Biochemist: The target is a DUF3298 domain-containing protein from Streptobacillus, possibly just one domain of it, and we have an 80-residue minibinder.

Target sequence: MKSIKKILIISILGLGFSTISNASFTFNGYSYGTEPLLTVTQEANEKFGILKFAAKEEKTTNRINSKIEKTVNDMIKDENTKANVFLTANNSKFMSVIVVAAKTNPKDGVVENSYKGLVFDSNTGRELKLSDIFVDQYQEILRPTLNDKIRAFGMRASKKYADWDSVSSFYLEEDSLTLIFDKGKATDDFDGVLFIPFLLPSVQQLLK

Starting binder: MALNEFEFGYAVVETKDGKIYRLRRKDGKKFKSLDEVVEALKKAGVKLVKVFGEKFNSHIFIEDDESLELLSKYFKVEEV

Backbone model:
């Protein structure tokens, strides 16, 4: 596998009313806008595009880049799969990306996407979990809201609904947190990846 | 690439106070794309906070409940 290095500065800003801006990719009708605080370069080849970050400390740089590389490599193990990494947040507290893997069916050319959100502490490079973002009681307090949001999208017949244990990954933007449920995780009847967004101001009392 | 069909034929809208609505076309046809929904909301004068979308789910945050009257000009509106 050969890499072709490209330098790509991604500037994505998702703030305010109708702040939908064109970014490095359109994610099913949503464009991302961010203002990077870390230097970003892109490496690409026929199979993947990856973002590399340069933080002030080498340890932070290595933690972030190693996790992104591992995630991309894991996702492209499937045949006919290509991946790209898109920046969703890059500020003094958080760096977040979404990895998008596109698998092409060779028989009919139909593309099926899969997604992995990654969130890092910008200062340490440590990957963050939901329990690092929210206070300890968040699952119980937000459970009714989560179920209402899932019901809004999955109003086809379902025998059960998702719980926090079914969350596959998440990502951050400047003012939002989006849960990702892989295909089949949110409900029995939903044939796709489900994205459940929360505006951070709306849940501010639950943030650490 | 064209990621342009809504599987459900409706869009999900959430107000600042957490009310969730489904929006459907008044003629009963499915929306063709998220762009169609967004443009119709803009024509109605609805103030958008943030738009999320993929083929099978859209989630649009709007400023306030006063937008419900504006939504009703262009959409069939159901409360979730």
């Amino acid at each position: 596998m050969k890499s072709i290095k490209k330098i790509l500065i991604i500037s994505i800003l998702g703030l305010g009313f109708s702040t939908i801006s064109n970014a490095s990719f359109t994610f099913n009708g949503y464009s991302y806008g961010t203002e990077p605080l870390l230097t970003v370069t892109q490496e690409a080849n026929e199979k993947f595009g990856i973002l590399k970050f340069a933080a002030k400390e080498e340890k932070t740089t290595n933690r972030i880049n190693s996790k992104i590389e591992k995630t991309v490599n894991d996702m492209i193990k499937d045949e006919n799969t290509k991946a790209n990494v898109f920046l969703t947040a890059n500020n003094s507290k958080f760096m977040s990306v979404i990895v998008v893997a596109a698998k092409t069916n060779p028989k009919d050319g139909v593309v099926e996407n899969s997604y992995k959100g990654l969130v890092f502490d910008s200062n340490t490079g440590r990957e963050l979990k939901l329990s690092d973002i929210f206070v300890d009681q968040y699952q119980e307090i937000l459970r009714p809201t989560l179920n209402d949001k899932i019901r809004a999208f999955g109003m086809r017949a379902s025998k059960k609904y998702a719980d926090w244990d079914s969350v596959s990954s998440f990502y951050l933007e400047e003012d939002s947190l989006t849960l990702i449920f892989d295909k089949g995780k949110a409900t029995d009847d939903f044939d796709g990846v489900l994205f459940i967004p929360f505006l951070l101001p709306s849940v501010q009392q639950l943030l650490k | 690439m064209a990621l342009n069909e809504f599987e459900f034929g409706y869009a999900v809208v959430e107000t600042k106070d957490g009310k969730i609505y489904r929006l459907r076309r008044k003629d009963g046809k499915k929306f063709k794309s998220l762009d169609e929904v967004v443009e119709a909301l803009k024509k109605a004068g609805v103030k958008l906070v943030k738009v999320f979308g993929e083929k099978f789910n859209s989630h649009i945050f709007i400023e306030d409940d006063e937008s419900l009257e504006l939504l009703s000009k262009y959409f069939k509106v159901e409360e979730v």

Where does the binder sit?

Structural biologist: Across a helix carrying the target's K149, A152 and F153, and over nearby strands and loops bearing F190, F195, P197 and L199. All structures and binding effects here are computed, not observed.

Biochemist: Does the variant with binder mutations F52Y and K55R bind more tightly than the start?

Structural biologist: No, less tightly, by prediction. Binder F52, on the third strand, rests against target P197. Tyrosine keeps that contact and adds hydrogen bonds to target E173 and S176, while loop position 55 makes no lasting contact either way. The pose shifts, and the new bonds may not repay the cost of taking polar groups out of water.

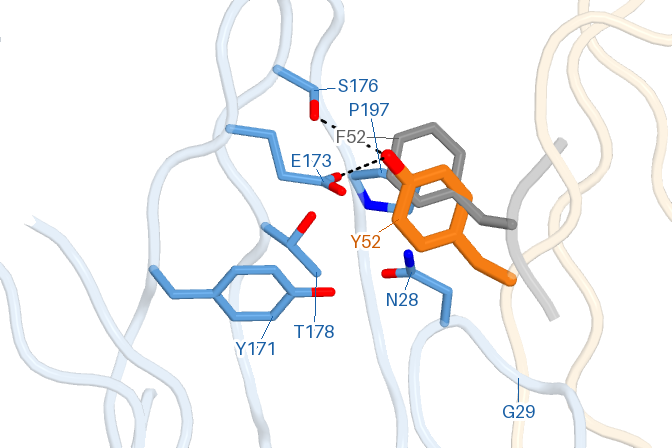
F52Y near target E173, S176 and P197, with the old side chain gray, the new one orange and target residues blue. Only one of the repeated predictions is pictured each time, with dashes for its possible hydrogen bonds; the description keeps to bonds found in a majority of the models.

Biochemist: After F8E and K16S, does the binder attach better?

Structural biologist: Yes, it is predicted to attach better. Binder F8, in the first helix, leans on target F153, and loop residue K16 grazes target S202. Neither replacement keeps a steady contact, and as the binder repositions, its H59 also leaves F153. These losses don't explain the gain. Both mutations carry forward in the best design so far.

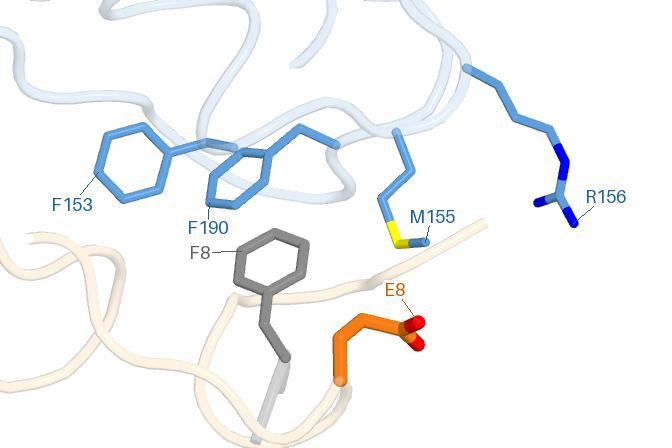
F8E with target F153, M155, R156 and F190.

Biochemist: What do F52L and V80L do to the strength of the complex?

Structural biologist: They weaken it greatly in the model. At binder position 52, leucine keeps target P197 but trades S176 for N28. The terminal V80 touches target R151 and A152 and makes a backbone hydrogen bond to R151; leucine loses R151 and sits against D148 and A152. The pose moves too, so either change in shape could be responsible.

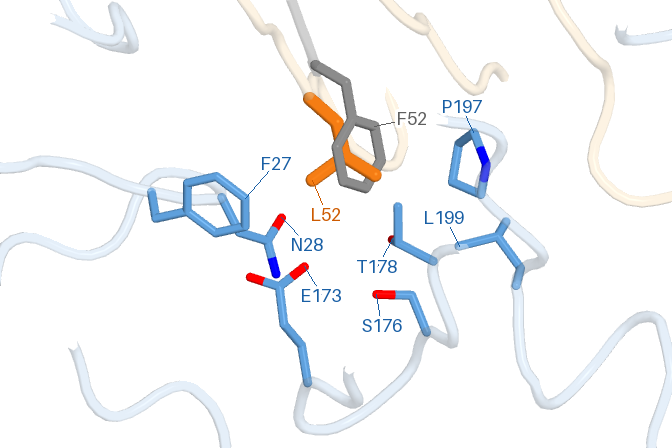
F52L with target N28, S176 and P197.

Biochemist: Suppose K50P and F61D were present. Would this be a poorer binder?

Structural biologist: Yes, a far poorer one is predicted, with no reliable pose. Binder K50, on the third strand, forms salt bridges with target E173 and D175, while F61, on the fourth, covers P197 and L199. Proline removes the charge and suits strands badly, and aspartate brings charge to a greasy patch. Either could plausibly be enough.

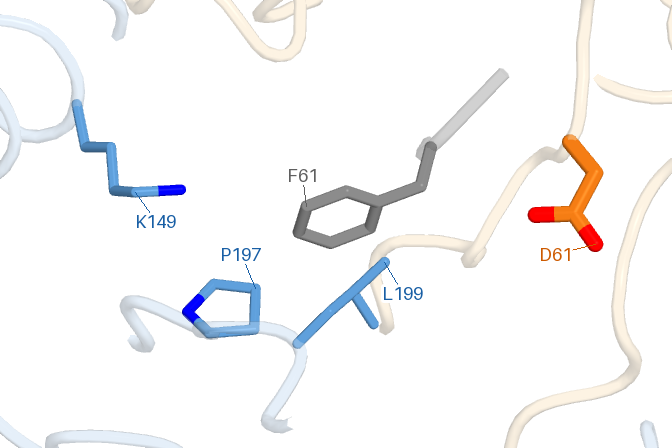
F61D, overlaid on the earlier pose, with target K149, P197 and L199.

Biochemist: Does the E14K and S58V variant bind more tightly than the best design so far?

Structural biologist: No, it is expected to bind much less tightly, and its placement is uncertain. Binder E14, on the first strand, forms a salt bridge with target K149, so lysine would put like charges together. That seems the likelier cause, since S58 only brushes target F153, but the two aren't separated.

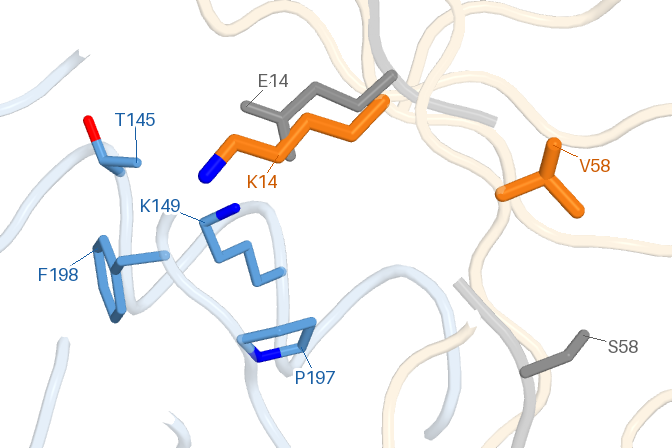
E14K and S58V, overlaid on the earlier pose, with target T145, K149, P197 and F198.

Biochemist: And after L3E and E14V, does it attach better?

Structural biologist: No, far less well in the prediction. Binder position 3, near the N-terminus, skims target F190 with either residue. Valine at 14 hardly reaches K149, and the pose shifts. Both variants that remove this salt bridge fare badly, which suggests it matters, although each has a second mutation.

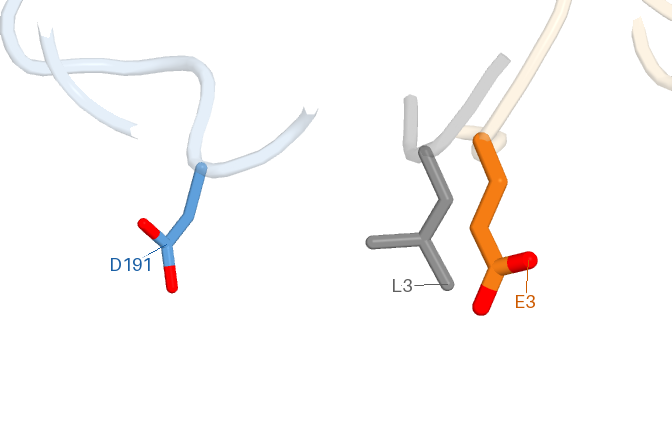
L3E beside target D191.

Biochemist: What do G53N and D65T do to the complex?

Structural biologist: They strengthen it, according to the model. Binder G53, on the third strand, only grazes target N28; as asparagine, in a shifted pose, it makes a backbone hydrogen bond there. Loop position 65 has no steady target contact before or after. Replacing flexible glycine may steady the strand, though D65T could contribute indirectly. Both join the best design so far.

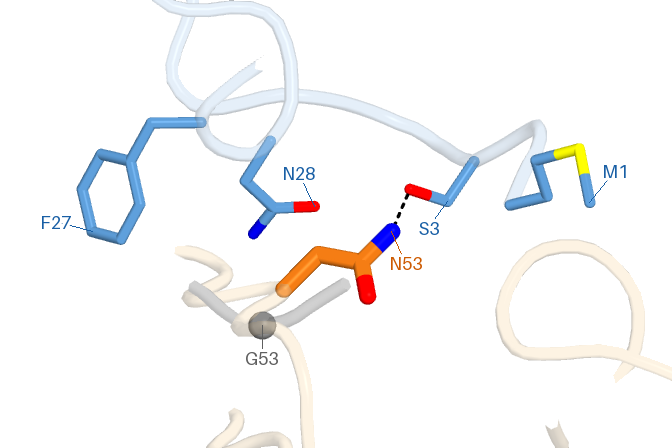
G53N with target M1, S3, F27 and N28.

Biochemist: Would V51A and N53T make it a poorer binder?

Structural biologist: Yes, a much poorer one, as modelled. Threonine at binder position 53 loses the hydrogen bond to N28, alanine at 51 loses a faint contact with target K6, and the pose changes. As that bond involves the backbone, the pair may act by altering how the strand lies.

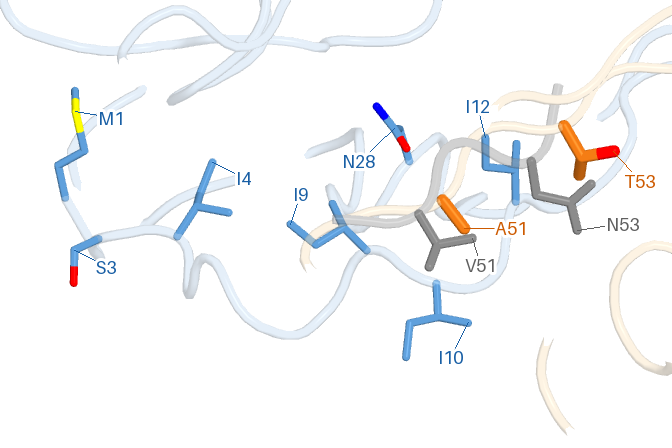
N53T and V51A with target M1, I4, I12 and N28.

Biochemist: Does the F61Y and V80L variant bind more tightly?

Structural biologist: No, much less tightly, by prediction. Tyrosine at binder position 61 still covers P197 and L199, and adds hydrogen bonds to target K149 and the P197 backbone. Leucine at 80 again loses R151, keeping only A152. V80L is common to two poor variants, which makes it a suspect without clearing the tyrosine.

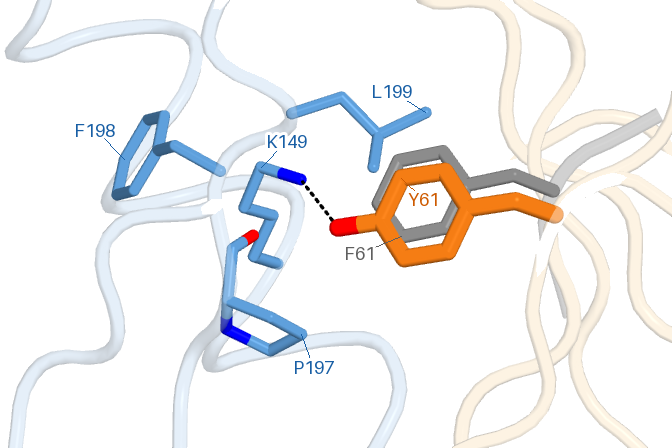
F61Y with target K149, P197, F198 and L199.

Biochemist: After K55D and N57D, does the binder attach better?

Structural biologist: No, it is predicted to attach far less well. Binder loop residue N57 nestles among target F153, F190, L194 and F195, and hydrogen-bonds to the F195 backbone. Aspartate retains only F153, probably because it lacks the amide donor and brings charge into a hydrophobic pocket. D55 gains a hydrogen bond to target Y115, but binder F56 loses target V193.

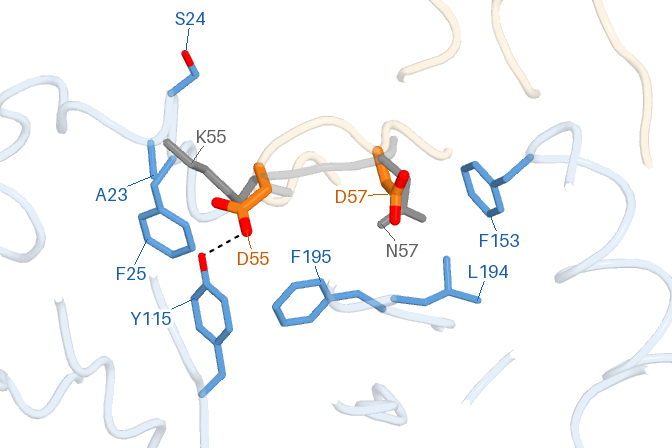
N57D and K55D with target Y115, F153, L194 and F195.

Biochemist: What do F52Y and E54D do to the strength of the complex?

Structural biologist: They weaken it sharply in the model. Binder F52 now touches target S176, P197 and L199; tyrosine keeps only P197, without its earlier hydrogen bonds. Loop residue E54 lies against target F27 and F195 and hydrogen-bonds to Y171. Aspartate, one carbon shorter, keeps only F195, suggesting that reach matters. Binder K50 also slips off L199.

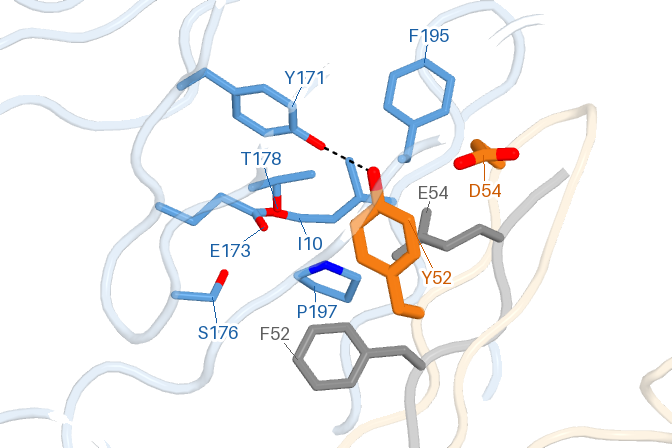
F52Y and E54D with target Y171, S176, F195 and P197.

Biochemist: Suppose N53V and E54Y were present. A poorer binder?

Structural biologist: Yes, far poorer, the prediction says. Valine at binder position 53 loses the N28 bond and just brushes target S11 and I12. Tyrosine at 54 lies on target T178, F195 and P197 but gives up F27 and Y171. The pose shifts, and binder N4 leaves F190. Added bulk apparently cannot make up for the lost hydrogen bonds.

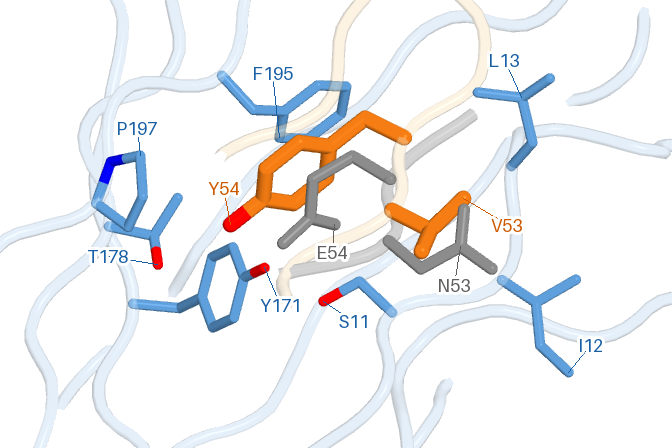
E54Y and N53V with target S11, I12, Y171, T178, F195 and P197.

Biochemist: Does the E5M and Y10N variant bind more tightly?

Structural biologist: No, it is expected to bind much less tightly. Binder E5, in the first helix, rests on target F153, and loop residue Y10 hydrogen-bonds to the backbone of target A152 and G154. Neither replacement holds a contact; asparagine is probably too short. The binder shifts, gaining a contact with F190 through its A2 but losing others through N4, F52 and F56.

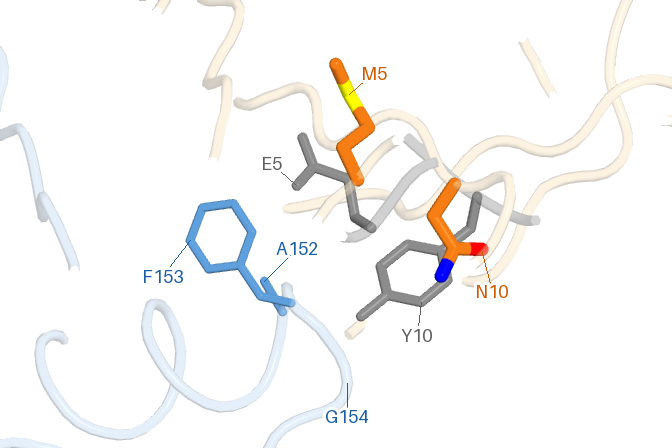
Y10N and E5M with target A152, F153 and G154.

Biochemist: After V12F and V51A, does it attach better?

Structural biologist: No, far less well by prediction, and no dependable pose emerges. Binder V12, on the first strand, fits against target A152 and F153, where phenylalanine may be too large. But V51A, at a position that scarcely meets target K6, also appeared in an earlier poor variant and may share the blame.

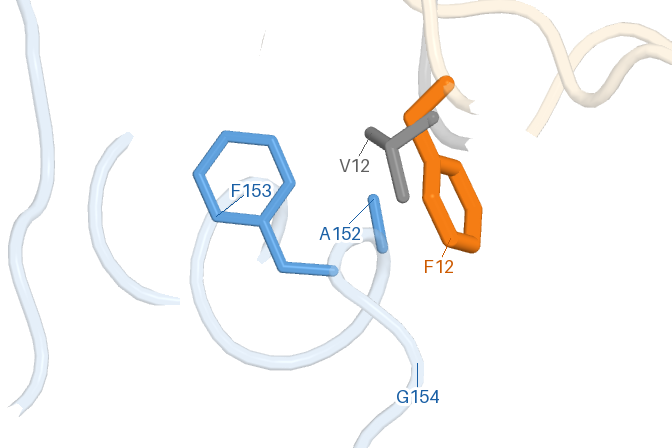
V12F with target A152, F153 and G154.

Biochemist: What do E5Q and V12P do to the complex?

Structural biologist: They weaken it greatly, as computed. Proline at binder position 12 still touches A152 and F153, while glutamine at 5 only grazes F153. Contacts rearrange elsewhere: binder S16 gains a backbone hydrogen bond to target S202, but R22 loses its bond to the A152 backbone and K50 its bond to S176. Proline may distort the strand even while filling the space.

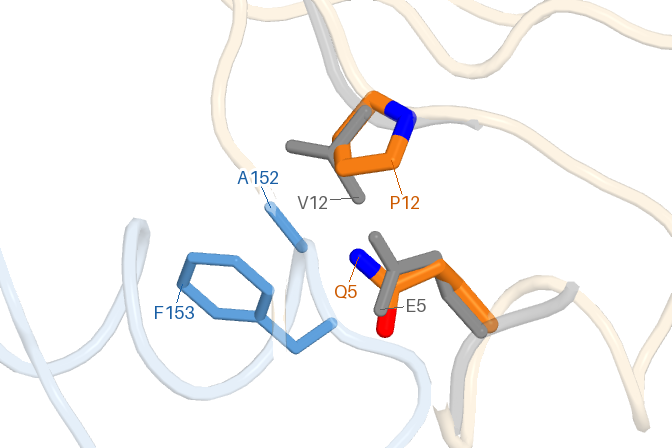
V12P and E5Q with target A152 and F153.

Biochemist: Would I20W and H59D make it a poorer binder?

Structural biologist: Yes, a far poorer one is predicted, with no trustworthy placement. Binder I20, on the second strand, lies against target D148 and K149, and H59, on the fourth, against P197. Tryptophan may crowd the helix, and aspartate would set a charge against a nonpolar ring.

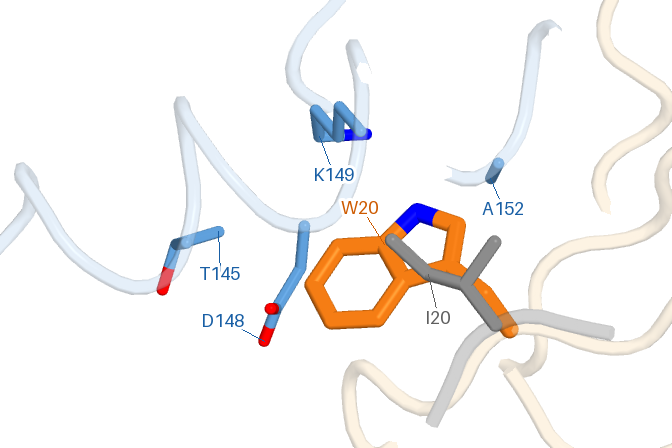
I20W with target T145, D148, K149 and A152.

Biochemist: Which design comes out best overall?

Structural biologist: The one carrying F8E, K16S, G53N and D65T. It is predicted to bind far better than the start, with a confidently modelled interface.

Final binder: MALNEFEEGYAVVETSDGKIYRLRRKDGKKFKSLDEVVEALKKAGVKLVKVFNEKFNSHIFIEDTESLELLSKYFKVEEV

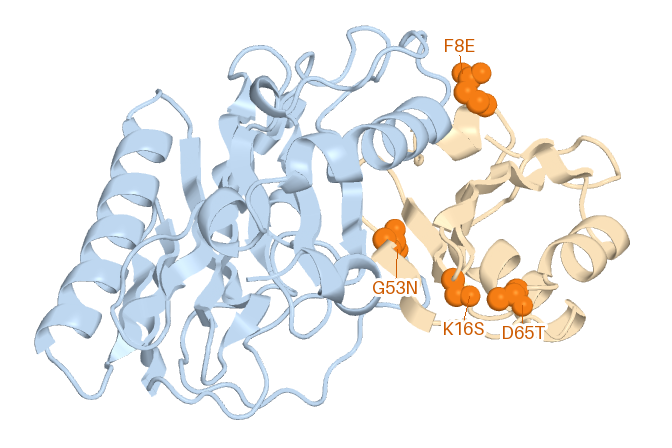
The final complex, with the target pale blue, the binder pale orange and side chains that differ from the start as orange spheres.

Biochemist: So what does this target want from a binder?

Structural biologist: The predictions favor nonpolar contacts framed by well-placed polar ones, though paired mutations make individual preferences tentative. Against the target's helix, they favor compact, branched side chains at binder positions 12, 20 and 80, with Y10 and R22 reaching its backbone. Over target P197 and L199, they favor phenylalanine at binder positions 52 and 61, with H59 alongside.

Charges should complement the target: binder E14 for target K149, and binder K50 for target E173 and D175. Binder N53 bonds through the backbone to target N28, E54 reaches target Y171, and the neutral N57 bonds to the F195 backbone while F56 covers F190. Binder position 8 need not be aromatic.

The predictions disfavor proline in the strands, aspartate against hydrophobic patches, extra bulk against the helix and shortened hydrogen-bonding side chains. They also caution against judging a mutation by the hydrogen bonds it adds, since several variants gain one and still fare worse.